User: The target is a DUF370 domain-containing protein from Paenisporosarcina.

Target sequence: MYVVIGKLVVVKYSEILTILDFREIKDEKERDEWLQKSQTQSLVEKPRVKSLVVTPLLTYASPLSPQNIVKKINLISGSIPFK

Starting nanobody, numbered sequentially: QVQLQESGGGLVQAGGSLRLSCAASERISDRYSMGWFRQGPGKEREFAAAINANGDLTYYADSVKGRFTISRDNDKNTVYLQMNSLKPDDTAVYYCAAARAGKSTIILGEPLYAYWGQGTQVTVSS

Co-folded model of the target and the binder:
């Protein structure tokens, strides 16, 4: 099952290792280090990043908060069709 | 170093309930994302539930969603797993785990947890 974490970008949510709240990282050097990592794909520009969605292969810098991403996953998992 | 001790396991009939507790040796209320993992007979350990340090963000594996509730009591330095509507497939050793994280960050991946309890056995009979 997949969750949308930014414009047109989806992630298999069983592969998410952590959803970091980027707004809690106050040190600008640390913020830049996260965004400059080779495995980081920035979905939006730095001022709009709210979370880092970390998977084994890639880290996504997402405009959605950790709260919003978990809410979206919960809605998706509740939509499995009944027969 | 954080030391974790689970309790509350035991034998329960299918459809029954149990509440697991995880007592921590240090204050976890402002710096630790907490999780519950379980390992059934002959299976790999798997994620069950997680809660952030603030306690306002919870996440569940699909297999337990709607039946299990993770919570934390900062005054008692304890994390709980309320398990309802138990099934034989829920039979496992349940482990509490802790990872340092920001207050609103949630940790889900097993490799990111640095501190683990010894586990408590839950057996669900049919």
């Amino acid at each position: 099952m997949y969750v949308v974490i930014g414009k047109l970008v989806v992630v298999k949510y069983s592969e998410i290792l952590t959803i970091l709240d980027f707004r809690e990282i106050k040190d600008e050097k640390e913020r830049d280090e996260w965004l400059q990592k080779s495995q980081t794909q920035s979905l939006v520009e730095k001022p709009r990043v709210k979370s880092l969605v970390v998977t084994p292969l890639l880290t996504y810098a997402s405009p959605l908060s950790p709260q919003n991403i978990v809410k979206k996953i919960n809605l998706i998992s509740g939509s499995i069709p009944f027969k | 170093q954080v030391q974790l001790q689970e309790s509350g396991g035991g034998l329960v009939q299918a459809g029954g309930s149990l509440r697991l507790s995880c007592a921590a040796s240090e204050r976890i209320s402002d710096r630790y994302s907490m999780g519950w993992f379980r390992q059934g007979p002959g299976k790999e350990r798997e994620f069950a539930a997680a809660i952030n340090a603030n306690g306002d963000l919870t996440y569940y594996a699909d297999s337990v969603k709607g039946r299990f509730t993770i919570s934390r009591d900062n005054d008692k330095n304890t994390v709980y797993l309320q398990m309802n509507s138990l099934k034989p497939d829920d039979t496992a050793v349940y482990y509490c785990a802790a990872a340092r994280a920001g207050k609103s960050t949630i940790i889900l991946g097993e490799p990111l947890y640095a501190y683990w309890g010894q586990g408590t056995q839950v057996t669900v009979s049919s």

All structures and binding effects here are computed predictions, not experimental measurements.

What does S104->G in the binder's CDR3 do in the first trial?

Expert: Predicted affinity rises sharply, and this design becomes the reference. S104 packs against target D21 and hydrogen-bonds to target E24 through both side chain and backbone. Glycine keeps only the backbone bond. The lost contacts do not explain the gain, but glycine may let the loop adopt a shape that serine strains.

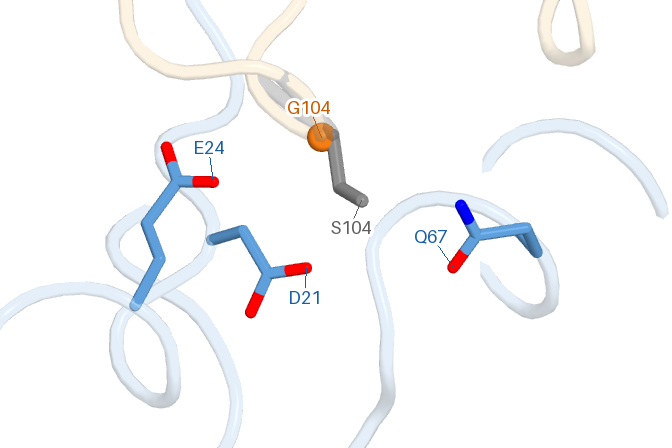
S104->G is shown with target D21, E24 and Q67, with the old side chain in gray, the new in orange and target residues in blue. In every panel, a dashed line is a polar contact in that particular model; the discussion ignores those that don't recur across predictions.

User: What about T105->S, next along the loop?

Expert: Predicted affinity is essentially unchanged, so the reference keeps T105. Both residues pack against target L20 and hydrogen-bond to E24 and the backbone of D21. Serine retains the hydroxyl, and threonine's extra methyl seems to add little.

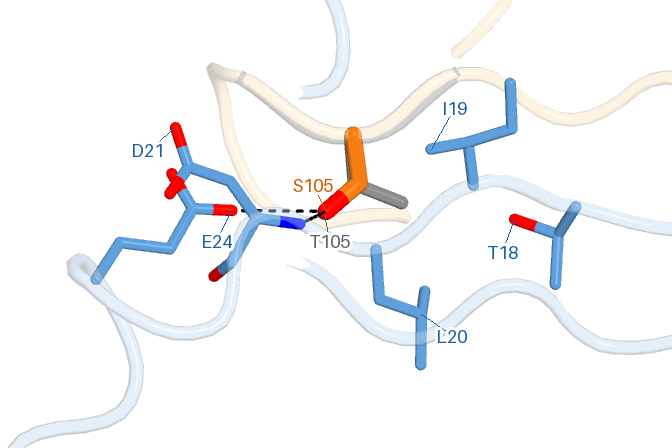
T105->S is shown with target T18, I19, L20, D21 and E24.

User: How does L112->I, also in CDR3, compare?

Expert: It leaves predicted affinity about level, and L112 stays. Leucine rests on the target strand at L17 and T18, which isoleucine only grazes. Binder I106 also loses its backbone hydrogen bond to T18, so these contacts appear to have some slack.

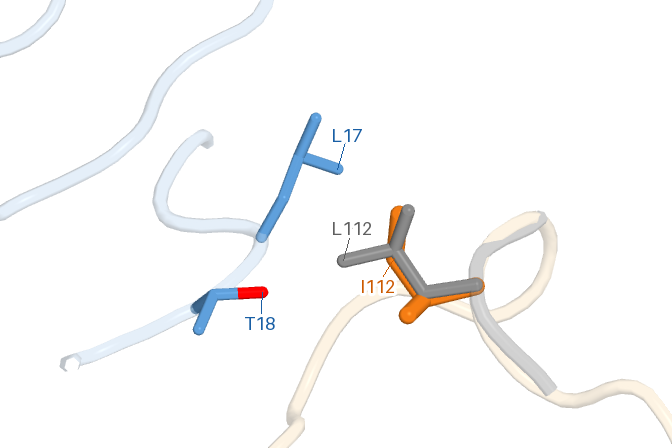
L112->I is shown beside target L17 and T18.

User: What happens with G102->D in CDR3?

Expert: Predicted affinity falls steeply, and the substitution is dropped. G102 just brushes target E24. With aspartate, the binder takes a different pose, in which D102 hydrogen-bonds to target T55, packs on target L57 and bonds to its backbone, and lies near the like-charged E15. Repulsion from the acidic patch around E24 may disfavor the original pose.

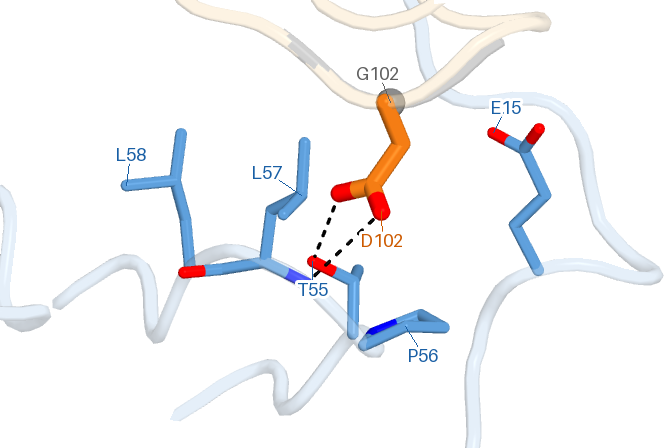
G102->D is shown with target E15, T55, P56, L57 and L58, with the old binder laid onto the new pose.

User: And L108->Q, further along CDR3?

Expert: The fall in predicted affinity is large, so L108 remains. Leucine packs against target I16 while its backbone pairs with that of L17. Glutamine keeps the pairing but loses the packing. The pose shifts, and binder Y59 in CDR2 loses contact with target V70. A polar amide probably suits this hydrophobic spot poorly.

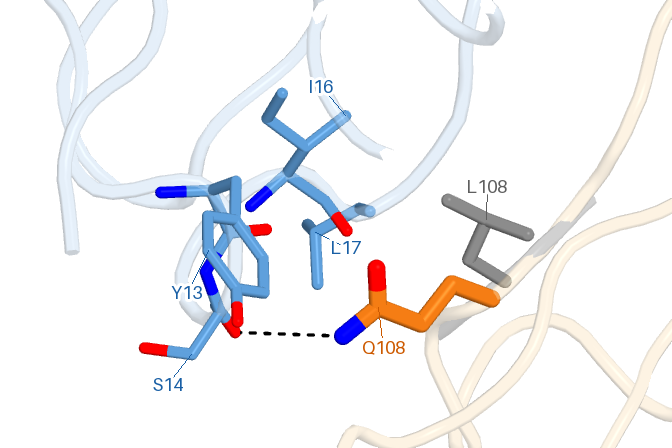
L108->Q is shown with target Y13, S14, I16 and L17.

User: What does G102->K do?

Expert: Predicted affinity rises, and K102 joins G104 in the reference. Where glycine hardly reaches the target, lysine lies against E24 and forms a salt bridge with E30, although binder K103 gives up its backbone hydrogen bond to E24. A long, positive side chain plausibly complements these two acidic helix residues, which also fits the result with aspartate.

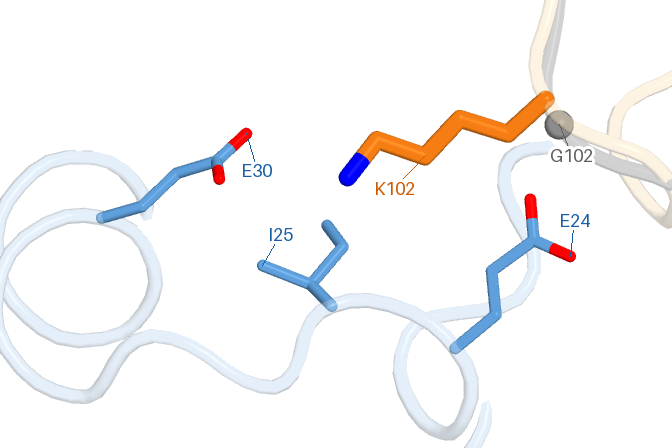
G102->K is shown with target E24, I25 and E30.

User: How does L108->I fare?

Expert: Predicted affinity holds roughly steady, and the reference is unchanged. Isoleucine keeps the backbone pairing with target L17 but not leucine's packing on I16. Binder K102 also trades its E30 salt bridge for packing on target I25. Since glutamine loses the I16 contact too, hydrophobic character may matter more here than that particular contact.

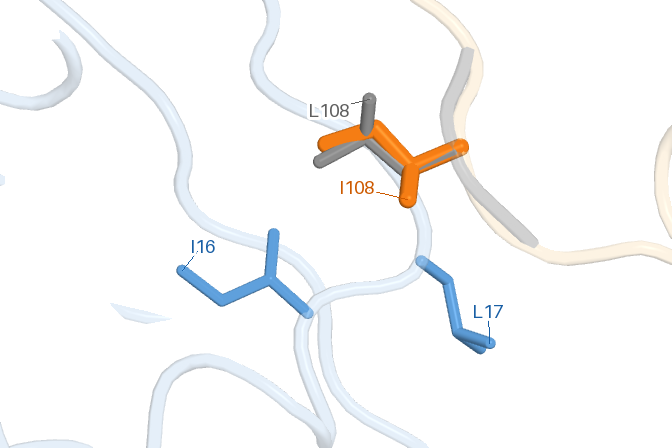
L108->I is shown beside target I16 and L17.

User: What does T105->S do now that K102 is present?

Expert: Again predicted affinity barely moves, and T105 stays. Both residues pack on target L20 and hydrogen-bond to E24. Serine adds a bond to the D21 backbone that threonine lacks in this reference, with no evident benefit.

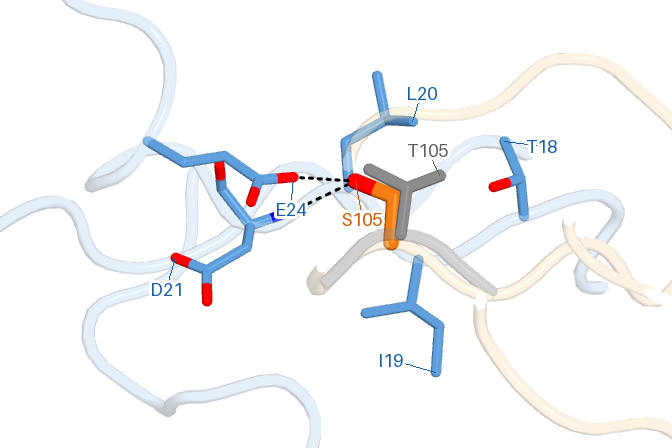
T105->S is shown in the K102 background with target T18, I19, L20, D21 and E24.

User: And T105->V?

Expert: Predicted affinity falls sharply, and the model cannot place the binder reliably, so valine is not kept. It has nearly threonine's shape but lacks a hydroxyl to bond with target E24. Given that serine is tolerated, the hydroxyl looks like the feature this position needs.

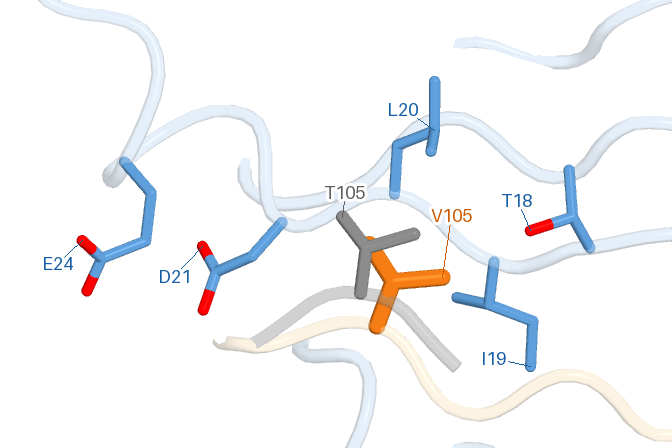
T105->V is shown with target T18, I19, L20, D21 and E24.

User: What comes of K102->W?

Expert: A large fall in predicted affinity leaves K102 in place. Tryptophan packs against target E24 and E30 but cannot form lysine's salt bridge. A bulky, neutral ring probably sits poorly against two carboxylates that favor water or a positive partner.

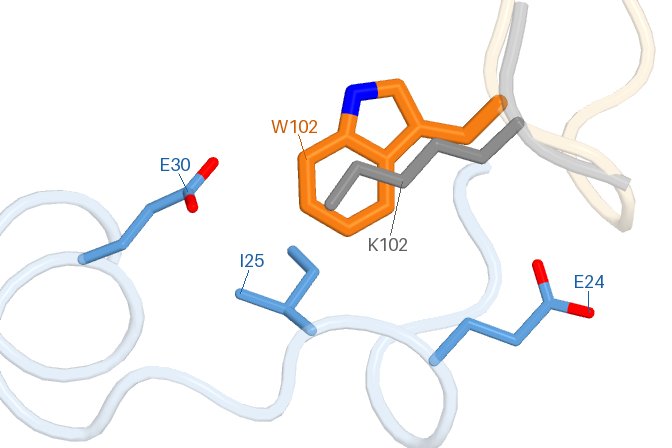
K102->W is shown with target E24, I25 and E30.

User: What about I106->H, in the middle of CDR3?

Expert: Predicted affinity falls steeply, and I106 is retained. Isoleucine packs on target I19, pairs with its backbone and makes another backbone hydrogen bond to T18. The histidine design has no dependable pose, so its contacts are unknown, but a polar ring may be a poor partner for I19.

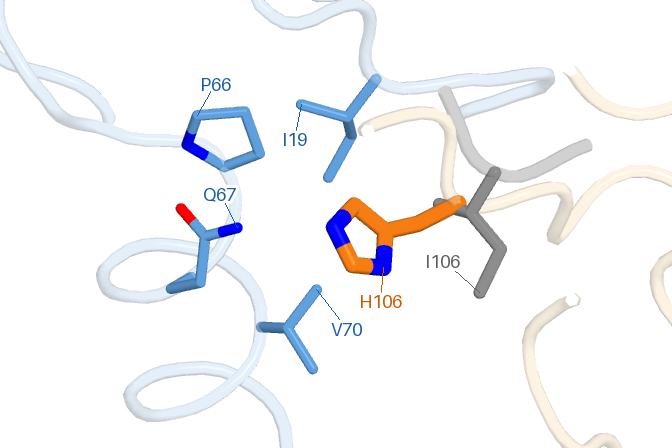
I106->H is shown with target I19, P66, Q67 and V70.

User: How does I106->T compare with the reference?

Expert: Here too predicted affinity falls a long way, with no trustworthy pose, and the substitution is discarded. Threonine branches at the beta carbon as isoleucine does, but is shorter and polar. Branching alone seems insufficient to replace the packing on target I19.

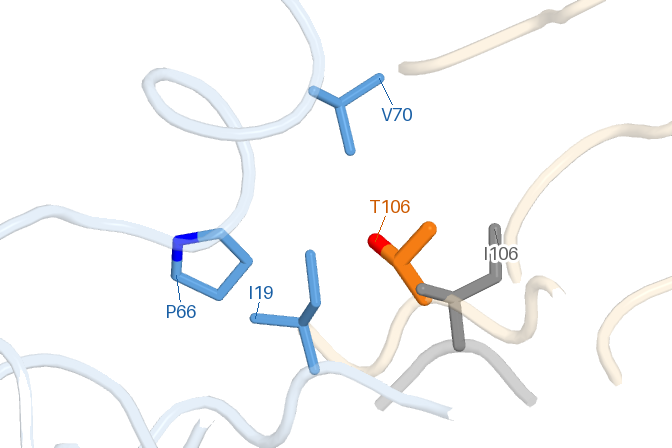
I106->T is shown with target I19, P66 and V70.

User: And I106->W?

Expert: Tryptophan brings a large fall in predicted affinity and an uncertain pose, so isoleucine stays. The ring offers ample hydrophobic surface, but may be too big to fit against target I19 while the two backbones stay paired.

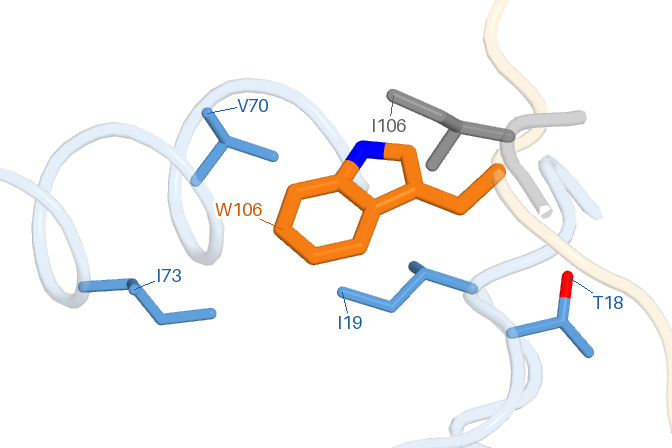
I106->W is shown with target T18, I19, V70 and I73.

User: What is the effect of G104->E?

Expert: Predicted affinity falls sharply, no reliable pose emerges, and G104 remains. Glycine bonds to target E24 through its backbone alone, whereas glutamate would bring negative charge near D21 and E24. Since glycine also outperforms serine, simply having a side chain may be part of the cost.

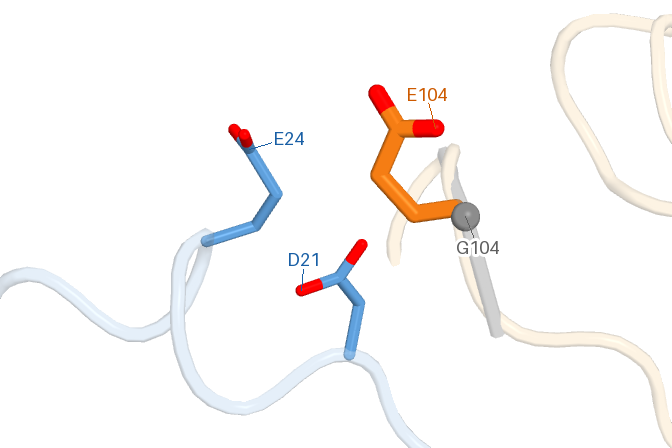
G104->E is shown with target D21 and E24.

User: What does I106->L do?

Expert: Predicted affinity falls far below that of the reference, which keeps I106. Leucine preserves the backbone pairing with target I19 but loses the packing on it and the bond to T18. Binder I107 gains packing on T18 while binder L112 loses it. Leucine matches isoleucine in size and is similarly hydrophobic, so the site appears to need isoleucine's particular shape as well.

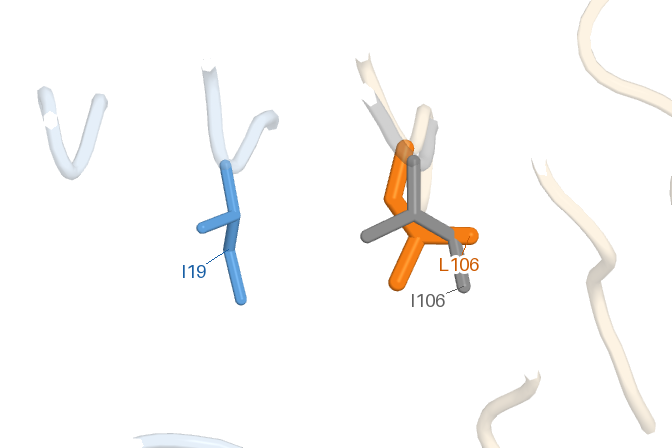
I106->L is shown beside target I19.

User: And the neighboring substitution, I107->L?

Expert: Predicted affinity falls, and I107 stays. Both residues make only glancing contact with target L17 and T18. Binder K102 swaps its E30 salt bridge for packing on target I25, but the same swap accompanies L108->I without a penalty, so the contacts do not clearly explain the result. Isoleucine's preference for an extended backbone may help it here.

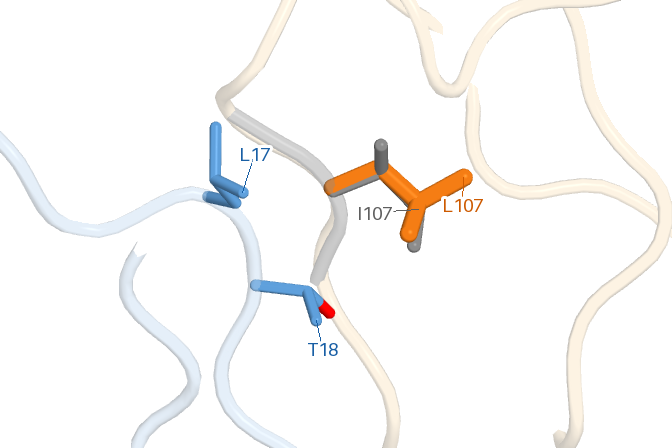
I107->L is shown beside target L17 and T18.

User: Which design is best overall?

Expert: The one carrying S104->G and G102->K. Its predicted affinity is far above that of the start, and its interface is modelled with confidence.

Final sequence: QVQLQESGGGLVQAGGSLRLSCAASERISDRYSMGWFRQGPGKEREFAAAINANGDLTYYADSVKGRFTISRDNDKNTVYLQMNSLKPDDTAVYYCAAARAKKGTIILGEPLYAYWGQGTQVTVSS

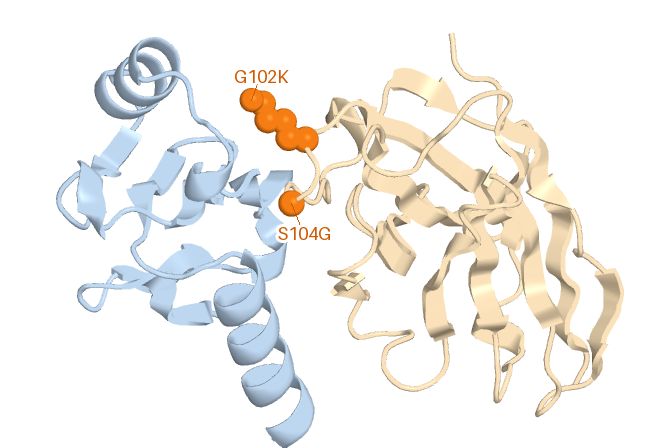
The whole final complex is shown with the target in pale blue, the binder in pale orange and the side chains that differ from the start as orange spheres.

User: What does this target want from a binder?

Expert: The predictions favor a CDR3 that pairs along the target strand from L17 to I19, using the backbones of binder I106, L108 and G109. They favor isoleucine at 106 against target I19, isoleucine over leucine at 107, and either of the two at 108 and 112. Near the target's acidic D21, E24 and E30, they prefer lysine at binder position 102, glycine at 104 and a small hydroxyl side chain at 105.

Outside CDR3, binder L57 and Y59 cover the target helix at P66, Q67, V70 and I73, while framework D62 hydrogen-bonds to target Y13 and K65 to N74 and S77. No trial tests those binder positions.

The predictions argue against acidic residues at 102 or 104, a bulky aromatic at 102, losing the hydroxyl at 105, a polar residue at 108, and changing the size, shape or polarity of I106.